Scientist: The target is a bacterial colicin E3-like ribonuclease domain-containing protein: MAGKPIPHPSILDEFEKLGARDGVQRWRSHGGKRLYEWDALHGEVEVYDRRGNHLGALDPHTGDLIKTARKGRRIDV

The starting binder is an antibody Fv: VH: QVQLVQSGGEVKKPGASVKVSCKASGYTLKFLIISWVRQAPGQGLEWMGWIVLRSGLTNYEQKFQGRVTMTTDTSTGTAYMELRSLTSDDTAVYYCARRFFDPDRGIKLRLYDVWGQGTTVTVSS VL: DIQLTQSPDSLAVSLGERATINCKSSQSLLIDFDNKNGLAWYQQKPGQPPKLLIYWASTRFSGVPDRFSGSGSGTDFTLTISSLQAEDVAVYYCQQYYNRVITFGGGTKVDIK

Predicted starting complex, target first:
């Protein structure tokens, strides 16, 4: 039902907040190599390359990698 | 450039406590993770734990659980490590170090690109 | 915990010659994120804090001279100094960051012969 909120503070505070896309807030790393989205279902930060391919998931509290890429998972860029 | 500047060396008696400070400067501290690592004379490096500067979230190595307390002062950008019930085995140089952010992969790694100068703590009777 | 064993404990190398330092892990350090090994190398000169040299087993940190190189995969890793210079006299440590518990190798002291 209601998703997990983004913790404050989180690793997302280090990134440039972009406008929402299809109601989903997106962030970008400095230099633009990485895109991030909040996964409210799992309480995780999803990481994508600049072409939108999934690279893994981060712990929002530390920025540590906690999951690897899901093959075929993408976002529109 | 980010710099970590630590408090000065201390001489303590067994059973006392020590509190070492680590001030981060030259950086906007939105999300900084500080690890504490010590090195006994003539010996290698021993990880003690880490603290997220702005949230205060900690993780301690099991050996130090119950004896160590890590805290922060976000207004000054300072991390603290307090070690209690000192023995001569706690004589060491204590370092603070910043967790590295890998810009190519966009993740934090459990390794350290910036180190404080070290704080010598001597425990003698 | 993952144990890291460095060899040798110390070595003496003539100026301009190759120094080779080994680090062996009790388990594989290969992380399924870009297929990289979670291993770093540090240099520590007397009276100074450690300095990051290599991460991901073979990636040089910014500003590290190209005479320093890392290699290996899985459990066996090597730090090579291709042409030893006077300023390279130090103790070298490997460190794993494969999991949440961070451990260091015991160190290898490099001296000039």
């Amino acid at each position: 039902m209601a998703g997990k909120p983004i913790p404050h503070p989180s690793i997302l505070d280090e990134f440039e907040k972009l406008g929402a896309r299809d109601g989903v807030q997106r962030w970008r790393s400095h230099g633009g190599k990485r895109l991030y989205e909040w996964d409210a279902l799992h309480g995780e930060v999803e990481v994508y390359d600049r072409r939108g391919n999934h690279l893994g998931a981060l712990d929002p509290h530390t920025g540590d990698l906690i999951k690897t890429a899901r093959k075929g998972r993408r976002i529109d860029v | 450039q980010v710099q970590l500047v630590q408090s000065g060396g201390e001489v303590k008696k067994p059973g006392a406590s020590v509190k070492v400070s680590c001030k981060a400067s030259g950086y906007t501290l939105k999300f900084l993770i500080i690890s504490w690592v010590r090195q006994a004379p003539g010996q290698g490096l021993e990880w003690m734990g880490w603290i997220v500067l702005r949230s205060g979230l900690t993780n301690y190595e099991q050996k130090f659980q119950g004896r160590v307390t890590m805290t922060t002062d976000t207004s000054t950008g300072t991390a603290y490590m307090e070690l209690r019930s000192l023995t001569s085995d706690d004589t060491a140089v204590y370092y603070c170090a910043r967790r590295f952010f890998d810009p190519d992969r966009g993740i934090k790694l459990r390794l350290y690109d910036v180190w404080g100068q070290g704080t010598t703590v001597t425990v003698s009777s | 915990d993952i144990q890291l064993t460095q060899s040798p404990d110390s070595l003496a190398v003539s100026l301009g010659e190759r120094a080779t330092i080994n680090c062996k892990s009790s388990q594989s350090l290969l992380i399924d994120f870009d297929n990289k090994n979670g291993l770093a190398w540090y240099q520590q000169k007397p009276g100074q804090p450690p300095k990051l040299l290599i991460y991901w087993a073979s990636t040089r940190f910014s500003g590290v001279p190209d005479r320093f190189s890392g290699s290996g995969s899985g459990t066996d890793f090597t730090l090579t100094i291709s042409s030893l210079q006077a300023e390279d006299v130090a103790v070298y440590y490997c460190q794993q960051y494969y999991n949440r518990v961070i451990t260091f190798g015991g160190g290898t002291k490099v001296d000039i012969k």

Where do they meet?

Colleague: All structures and binding outcomes here are computed predictions, not measurements. HC and LC mark the binder's heavy and light chains, each numbered sequentially, and residues without a chain label are the target's.

CDR-H1 and CDR-H2 cover Pro9, the helical Ile11, Asp13 and Glu14, and the loop residues His61 and Thr62. CDR-H3 forms salt bridges with Lys33 and Asp64, and its backbone hydrogen-bonds to Arg34, Tyr36 and Gly63. CDR-L1 rests against Leu55, Leu65 and Thr68.

Scientist: Does HC Ser55 to Trp, in CDR-H2, enhance binding?

Colleague: No, it greatly reduces predicted binding. The small serine sits against Pro9, whereas tryptophan leaves the complex without a reliably modelled arrangement. Crowding is plausible, but there are no trustworthy new contacts to confirm it.

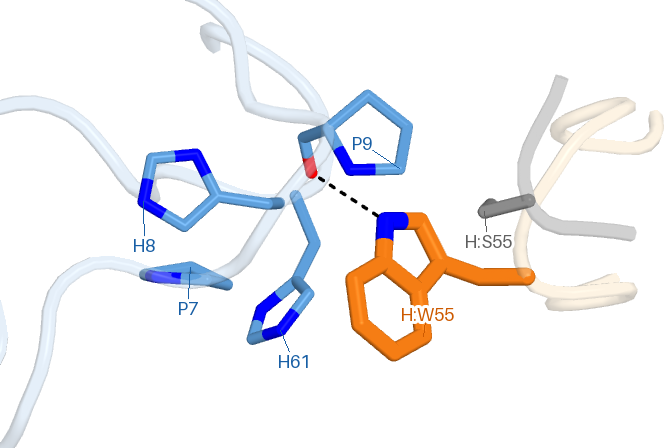
HC Ser55 to Trp near Pro9 and His61, with the old side chain gray, the new one orange and target residues blue. Throughout, dashed lines are the polar contacts of just the one model drawn; the text goes by what most predictions agree on, which may be fewer bonds.

Scientist: Does HC Phe31 to Tyr, in CDR-H1, hurt or help?

Colleague: It hurts predicted binding badly. The phenylalanine touches Ser10, Ile11, Glu14, His61 and Thr62, and its backbone bonds to Glu14. The tyrosine variant cannot be placed with confidence, so I can only infer that this enclosed spot has little room for an added hydroxyl.

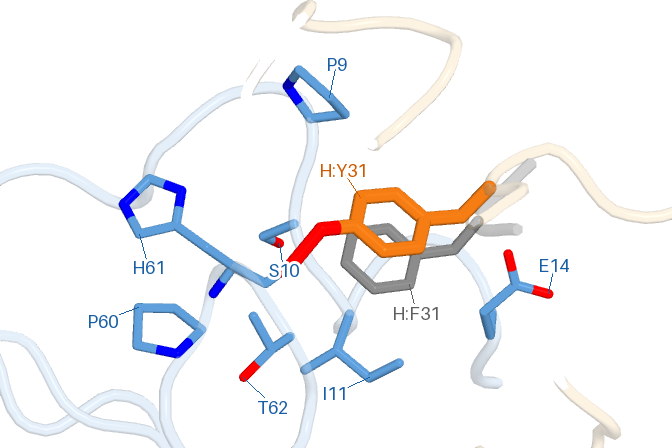
HC Phe31 to Tyr, with Ile11, Glu14, His61 and Thr62.

Scientist: What happens to affinity with HC Lys108 to Met, in CDR-H3?

Colleague: Predicted affinity rises, and this becomes the incumbent, the best design so far and the base for further mutation. Both residues lie against Gly63 and bond to it backbone to backbone, while the lysine's contact with Ile11 disappears. The contacts don't explain the gain, though methionine may avoid the cost of partly burying a charge.

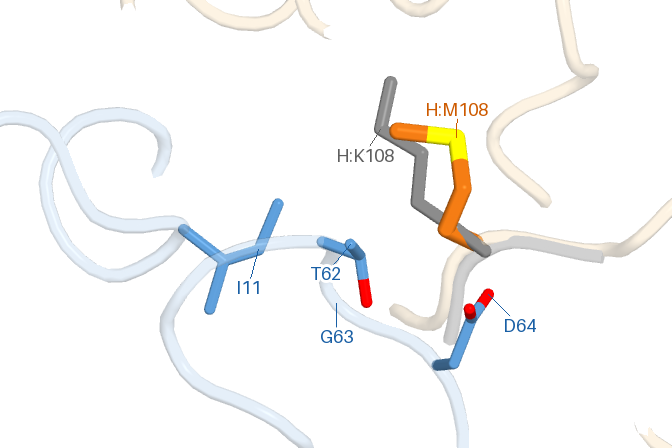
HC Lys108 to Met, with Ile11, Gly63 and Asp64.

Scientist: Does HC Arg105 to Phe, in the same loop, improve binding?

Colleague: No, modelled binding weakens. The backbone hydrogen bond to Arg34 survives, but LC Asp34 loses its salt bridge with that same arginine. The cost may therefore be indirect, felt by the other chain.

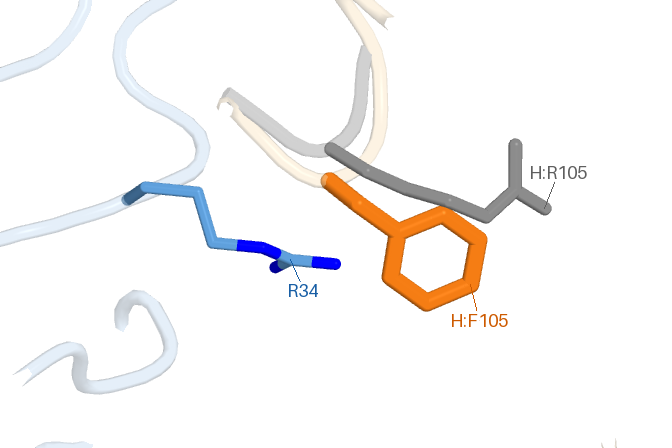
HC Arg105 to Phe beside Arg34.

Scientist: Tell me whether LC Phe33 to Leu, in CDR-L1, hurts or helps.

Colleague: It is predicted to hurt. The ring lies on Leu55 and Leu65, while leucine finds no lasting contact, perhaps because it is too short. HC Asp104 gains a backbone bond to Arg34, but the LC Asp34 bridge to Arg34 goes, as does the packing of HC Arg110 against Asp64.

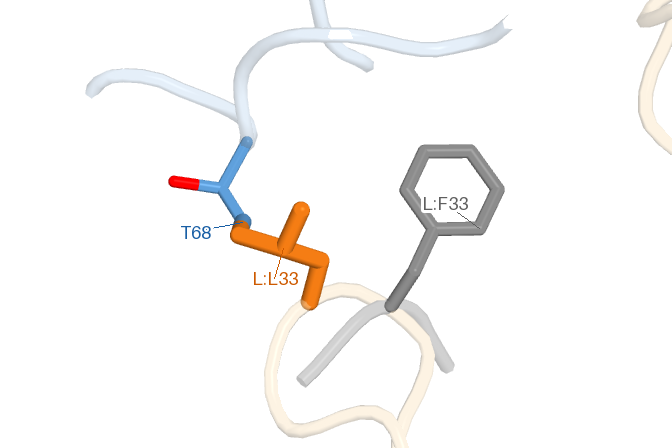
LC Phe33 to Leu near Thr68, with the old binder laid onto the new pose.

Scientist: How does affinity respond to LC Phe33 to Gln?

Colleague: Computed affinity falls. Glutamine hydrogen-bonds to the Leu55 backbone instead of covering the two leucines. Again Arg34 gains a bond to the HC Asp104 backbone and loses its bridge with LC Asp34. Together, these two steps suggest that this hydrophobic patch prefers a broad aromatic face.

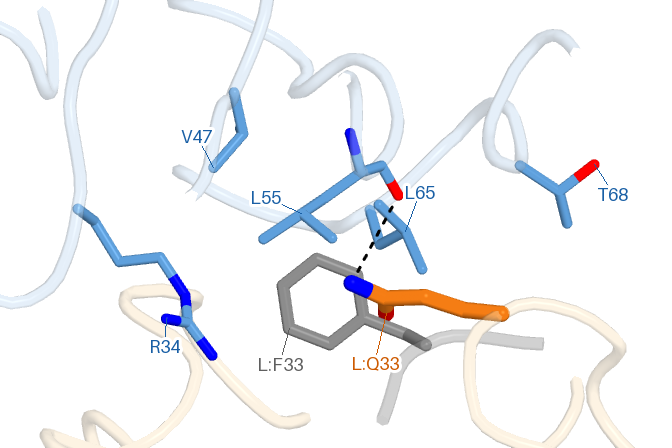
LC Phe33 to Gln, with Arg34, Leu55 and Leu65.

Scientist: Does HC Ser55 to Tyr strengthen binding?

Colleague: No, predicted binding drops sharply. Tyrosine keeps the Pro9 contact, bonds to that residue's backbone and reaches His61. However, HC Leu57 comes off His61, and HC Arg110 stops packing against Asp64. As with tryptophan, bulk seems to be the problem: a large ring can gain contacts while displacing its neighbors.

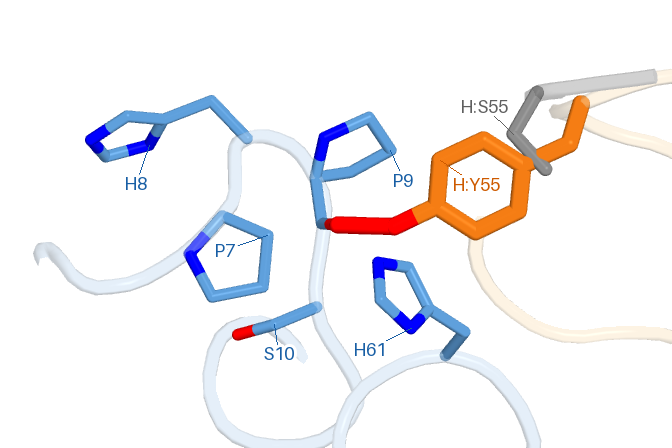
HC Ser55 to Tyr, with Pro9 and His61.

Scientist: Does HC Phe31 to Leu help or hurt?

Colleague: It helps predicted binding and joins HC Met108 in the incumbent. Leucine retains Ile11, Glu14, His61 and the backbone bond to Glu14, trading Pro9 and Ser10 for Thr62. HC Arg54 also loses a salt bridge with Asp13, so the smaller hydrophobic side chain presumably fits well enough to outweigh that loss.

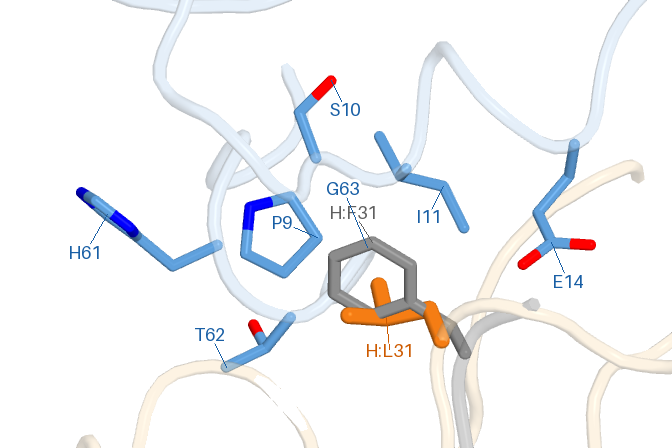
HC Phe31 to Leu among Ile11, Glu14, His61 and Thr62.

Scientist: What happens to affinity when HC Ile33 to Val, HC Leu57 to Lys and LC Lys36 to Leu come together?

Colleague: Modelled affinity rises, and all three enter the incumbent. HC Val33, in CDR-H1, still touches Thr62, and HC Lys57, in CDR-H2, still touches His61. LC position 36, in CDR-L1, has no persistent target contact either way.

The new interactions lie elsewhere: HC Arg110 bonds to the Leu65 backbone, and LC Arg100, in CDR-L3, forms salt bridges with Asp59 and Asp64. The binder may settle better against this acidic loop, but no single mutation can take the credit.

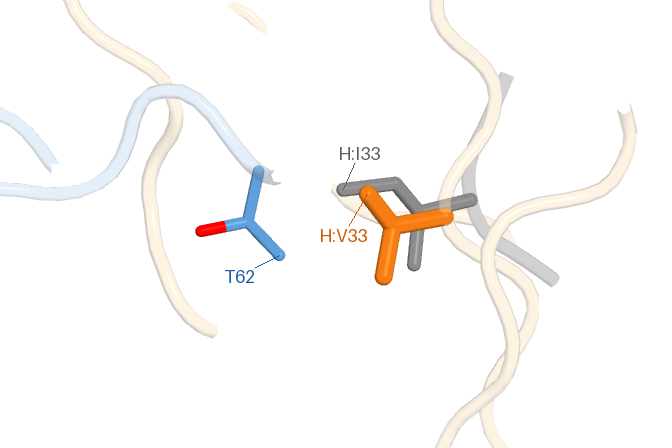
HC Ile33 to Val beside Thr62.

Scientist: Does HC Val33 to Thr enhance binding?

Colleague: No, binding is predicted to be far weaker. Threonine has nearly valine's shape, with a hydroxyl replacing a methyl, yet it no longer holds against Thr62. HC Leu31 picks up Pro9, but the newly gained HC Arg110 bond and both LC Arg100 bridges vanish. Nonpolar contact at Thr62 may help position those arginines.

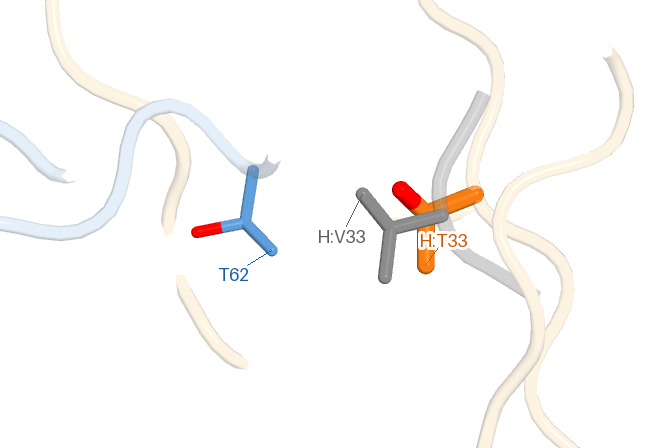
HC Val33 to Thr beside Thr62.

Scientist: Is HC Phe101 to Ile, in CDR-H3, a help or a hindrance?

Colleague: A major hindrance to predicted binding. The ring covers Ile11 and Phe15, whereas isoleucine meets Glu14 instead. HC Lys30 loses contacts with Asp13 and Glu14, and HC Leu31 leaves His61. HC Met108 gains Thr62, but HC Arg105 comes close to the similarly positive Arg34. The ring probably anchors the surrounding loops on a hydrophobic patch.

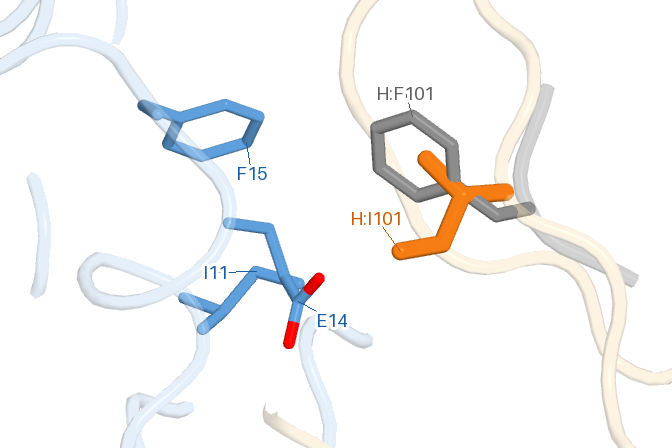
HC Phe101 to Ile, with Ile11, Glu14 and Phe15.

Scientist: What does HC Gly106 to Asp, also in CDR-H3, do to affinity?

Colleague: Expected affinity falls steeply. The backbone bond to Tyr36 remains, and aspartate adds a hydrogen bond to Ser29 and contact with Ser29 and Arg34. Meanwhile HC Asp104 loses its salt bridge with Lys33. Glycine permits tight turns, so adding a side chain may strain the loop.

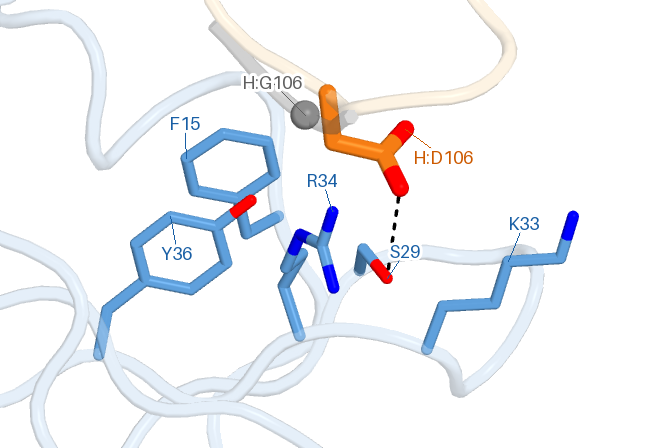
HC Gly106 to Asp, with Ser29, Lys33, Arg34 and Tyr36.

Scientist: Does combining HC Leu31 to Asn, HC Lys57 to Thr and HC Asp104 to Val improve binding?

Colleague: No, it reduces computed binding. Asparagine keeps the backbone bond to Glu14, touches that residue and bonds to the His61 backbone, but gives up leucine's packing with Ile11, His61 and Thr62. Threonine only grazes His61. Valine, in CDR-H3, replaces the Lys33 salt bridge with faint contact at Lys33 and Arg34. Both LC Arg100 bridges also go. Lost packing and lost charge pairs could each matter, and this step cannot separate them.

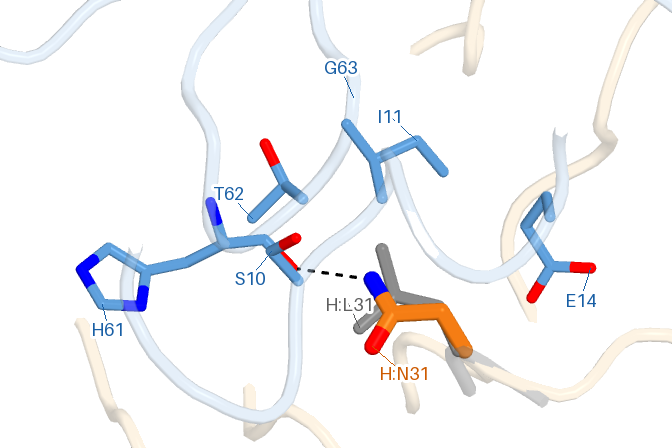
HC Leu31 to Asn, with Ile11, Glu14, His61 and Thr62.

Scientist: Does HC Lys57 to Leu, on its own, hurt or help?

Colleague: Neither. Predicted binding is about the same, and the incumbent keeps lysine. Both residues rest on His61, suggesting that their hydrocarbon portions matter more than charge. The earlier three-mutation gain therefore probably doesn't depend on this lysine.

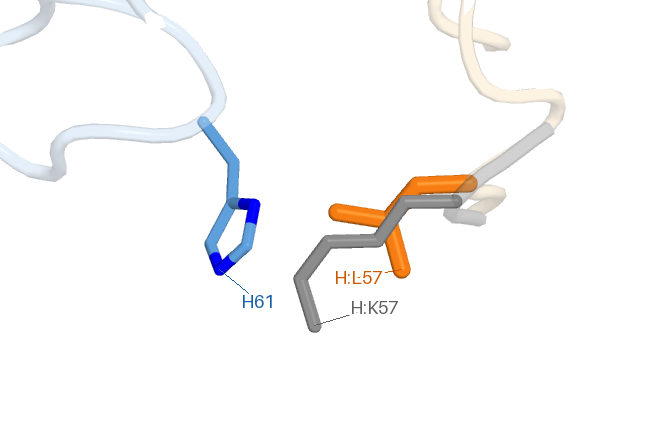
HC Lys57 to Leu beside His61.

Scientist: What happens to affinity with HC Arg110 to His, in CDR-H3?

Colleague: Predicted affinity falls. Arginine lies along Asp64, pairs with its charge and bonds to the Leu65 backbone. Histidine sustains none of this, probably because it is shorter and mostly neutral. HC Phe101 also loses touch with Ile11.

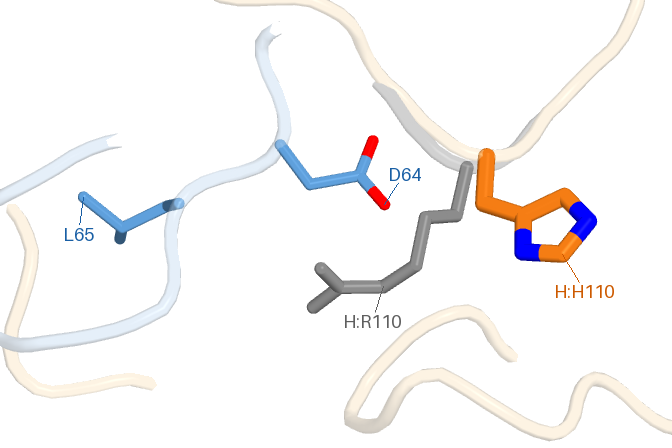
HC Arg110 to His, with Asp64 and Leu65.

Scientist: Do HC Arg54 to Tyr, HC Arg99 to Pro and HC Asp104 to Glu together enhance binding?

Colleague: No, they reduce modelled binding. Tyrosine, in CDR-H2, settles on Pro9, which the arginine only brushes, and HC Leu31 reaches Pro9 too. Glutamate keeps the Lys33 bridge and adds packing there. But proline, in CDR-H3, removes a salt bridge to Asp64, LC Arg100 loses its own bridge to Asp64, and HC Lys30 stops packing against Glu14. Taking partners from Asp64 is a plausible cause, though none of these mutations is tested alone.

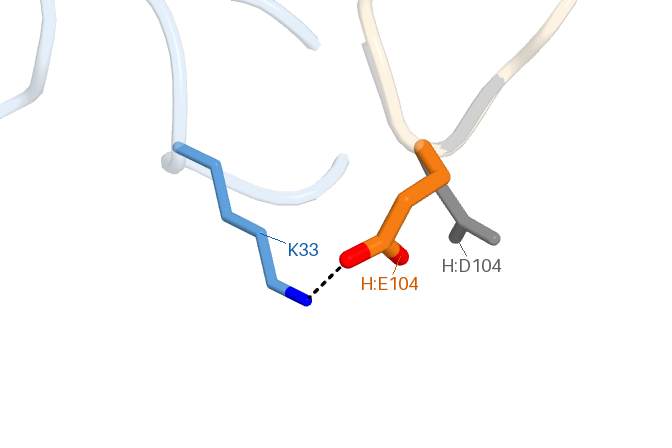
HC Asp104 to Glu beside Lys33.

Scientist: Which design comes out best overall?

Colleague: The incumbent carrying HC Phe31 to Leu, HC Ile33 to Val, HC Leu57 to Lys, HC Lys108 to Met and LC Lys36 to Leu. It is predicted to bind far better than the start, with a confidently modelled interface.

Its sequence is: VH: QVQLVQSGGEVKKPGASVKVSCKASGYTLKLLVISWVRQAPGQGLEWMGWIVLRSGKTNYEQKFQGRVTMTTDTSTGTAYMELRSLTSDDTAVYYCARRFFDPDRGIMLRLYDVWGQGTTVTVSS VL: DIQLTQSPDSLAVSLGERATINCKSSQSLLIDFDNLNGLAWYQQKPGQPPKLLIYWASTRFSGVPDRFSGSGSGTDFTLTISSLQAEDVAVYYCQQYYNRVITFGGGTKVDIK

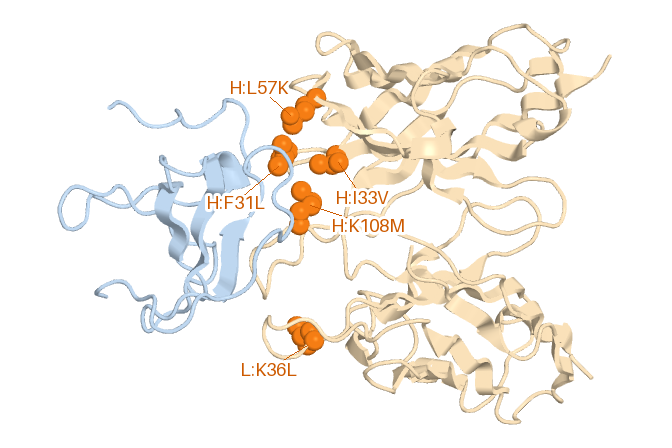
The whole final complex, with the target pale blue, the binder pale orange and side chains that differ from the start as orange spheres.

Scientist: So what does this target want from a binder?

Colleague: The predictions favor nonpolar side chains sized to each patch: phenylalanine at HC 101 for Ile11 and Phe15, phenylalanine at LC 33 for Leu55 and Leu65, leucine at HC 31 between the helix and His61, and valine at HC 33 against Thr62. They prefer methionine to lysine at HC 108, whose backbone pairs with Gly63, while HC 57 accepts lysine or leucine.

They also favor complementary charges. HC Arg99, HC Arg110 and LC Arg100 surround Asp64, with LC Arg100 also reaching Asp59, while HC Asp104 and LC Asp34 pair with Lys33 and Arg34 respectively.

They argue against large rings at HC 55, tyrosine at HC 31, threonine at HC 33, phenylalanine at HC 105 and aspartate in place of HC Gly106. In these models, an extra local contact is often a poor trade when it disturbs packing or salt bridges elsewhere.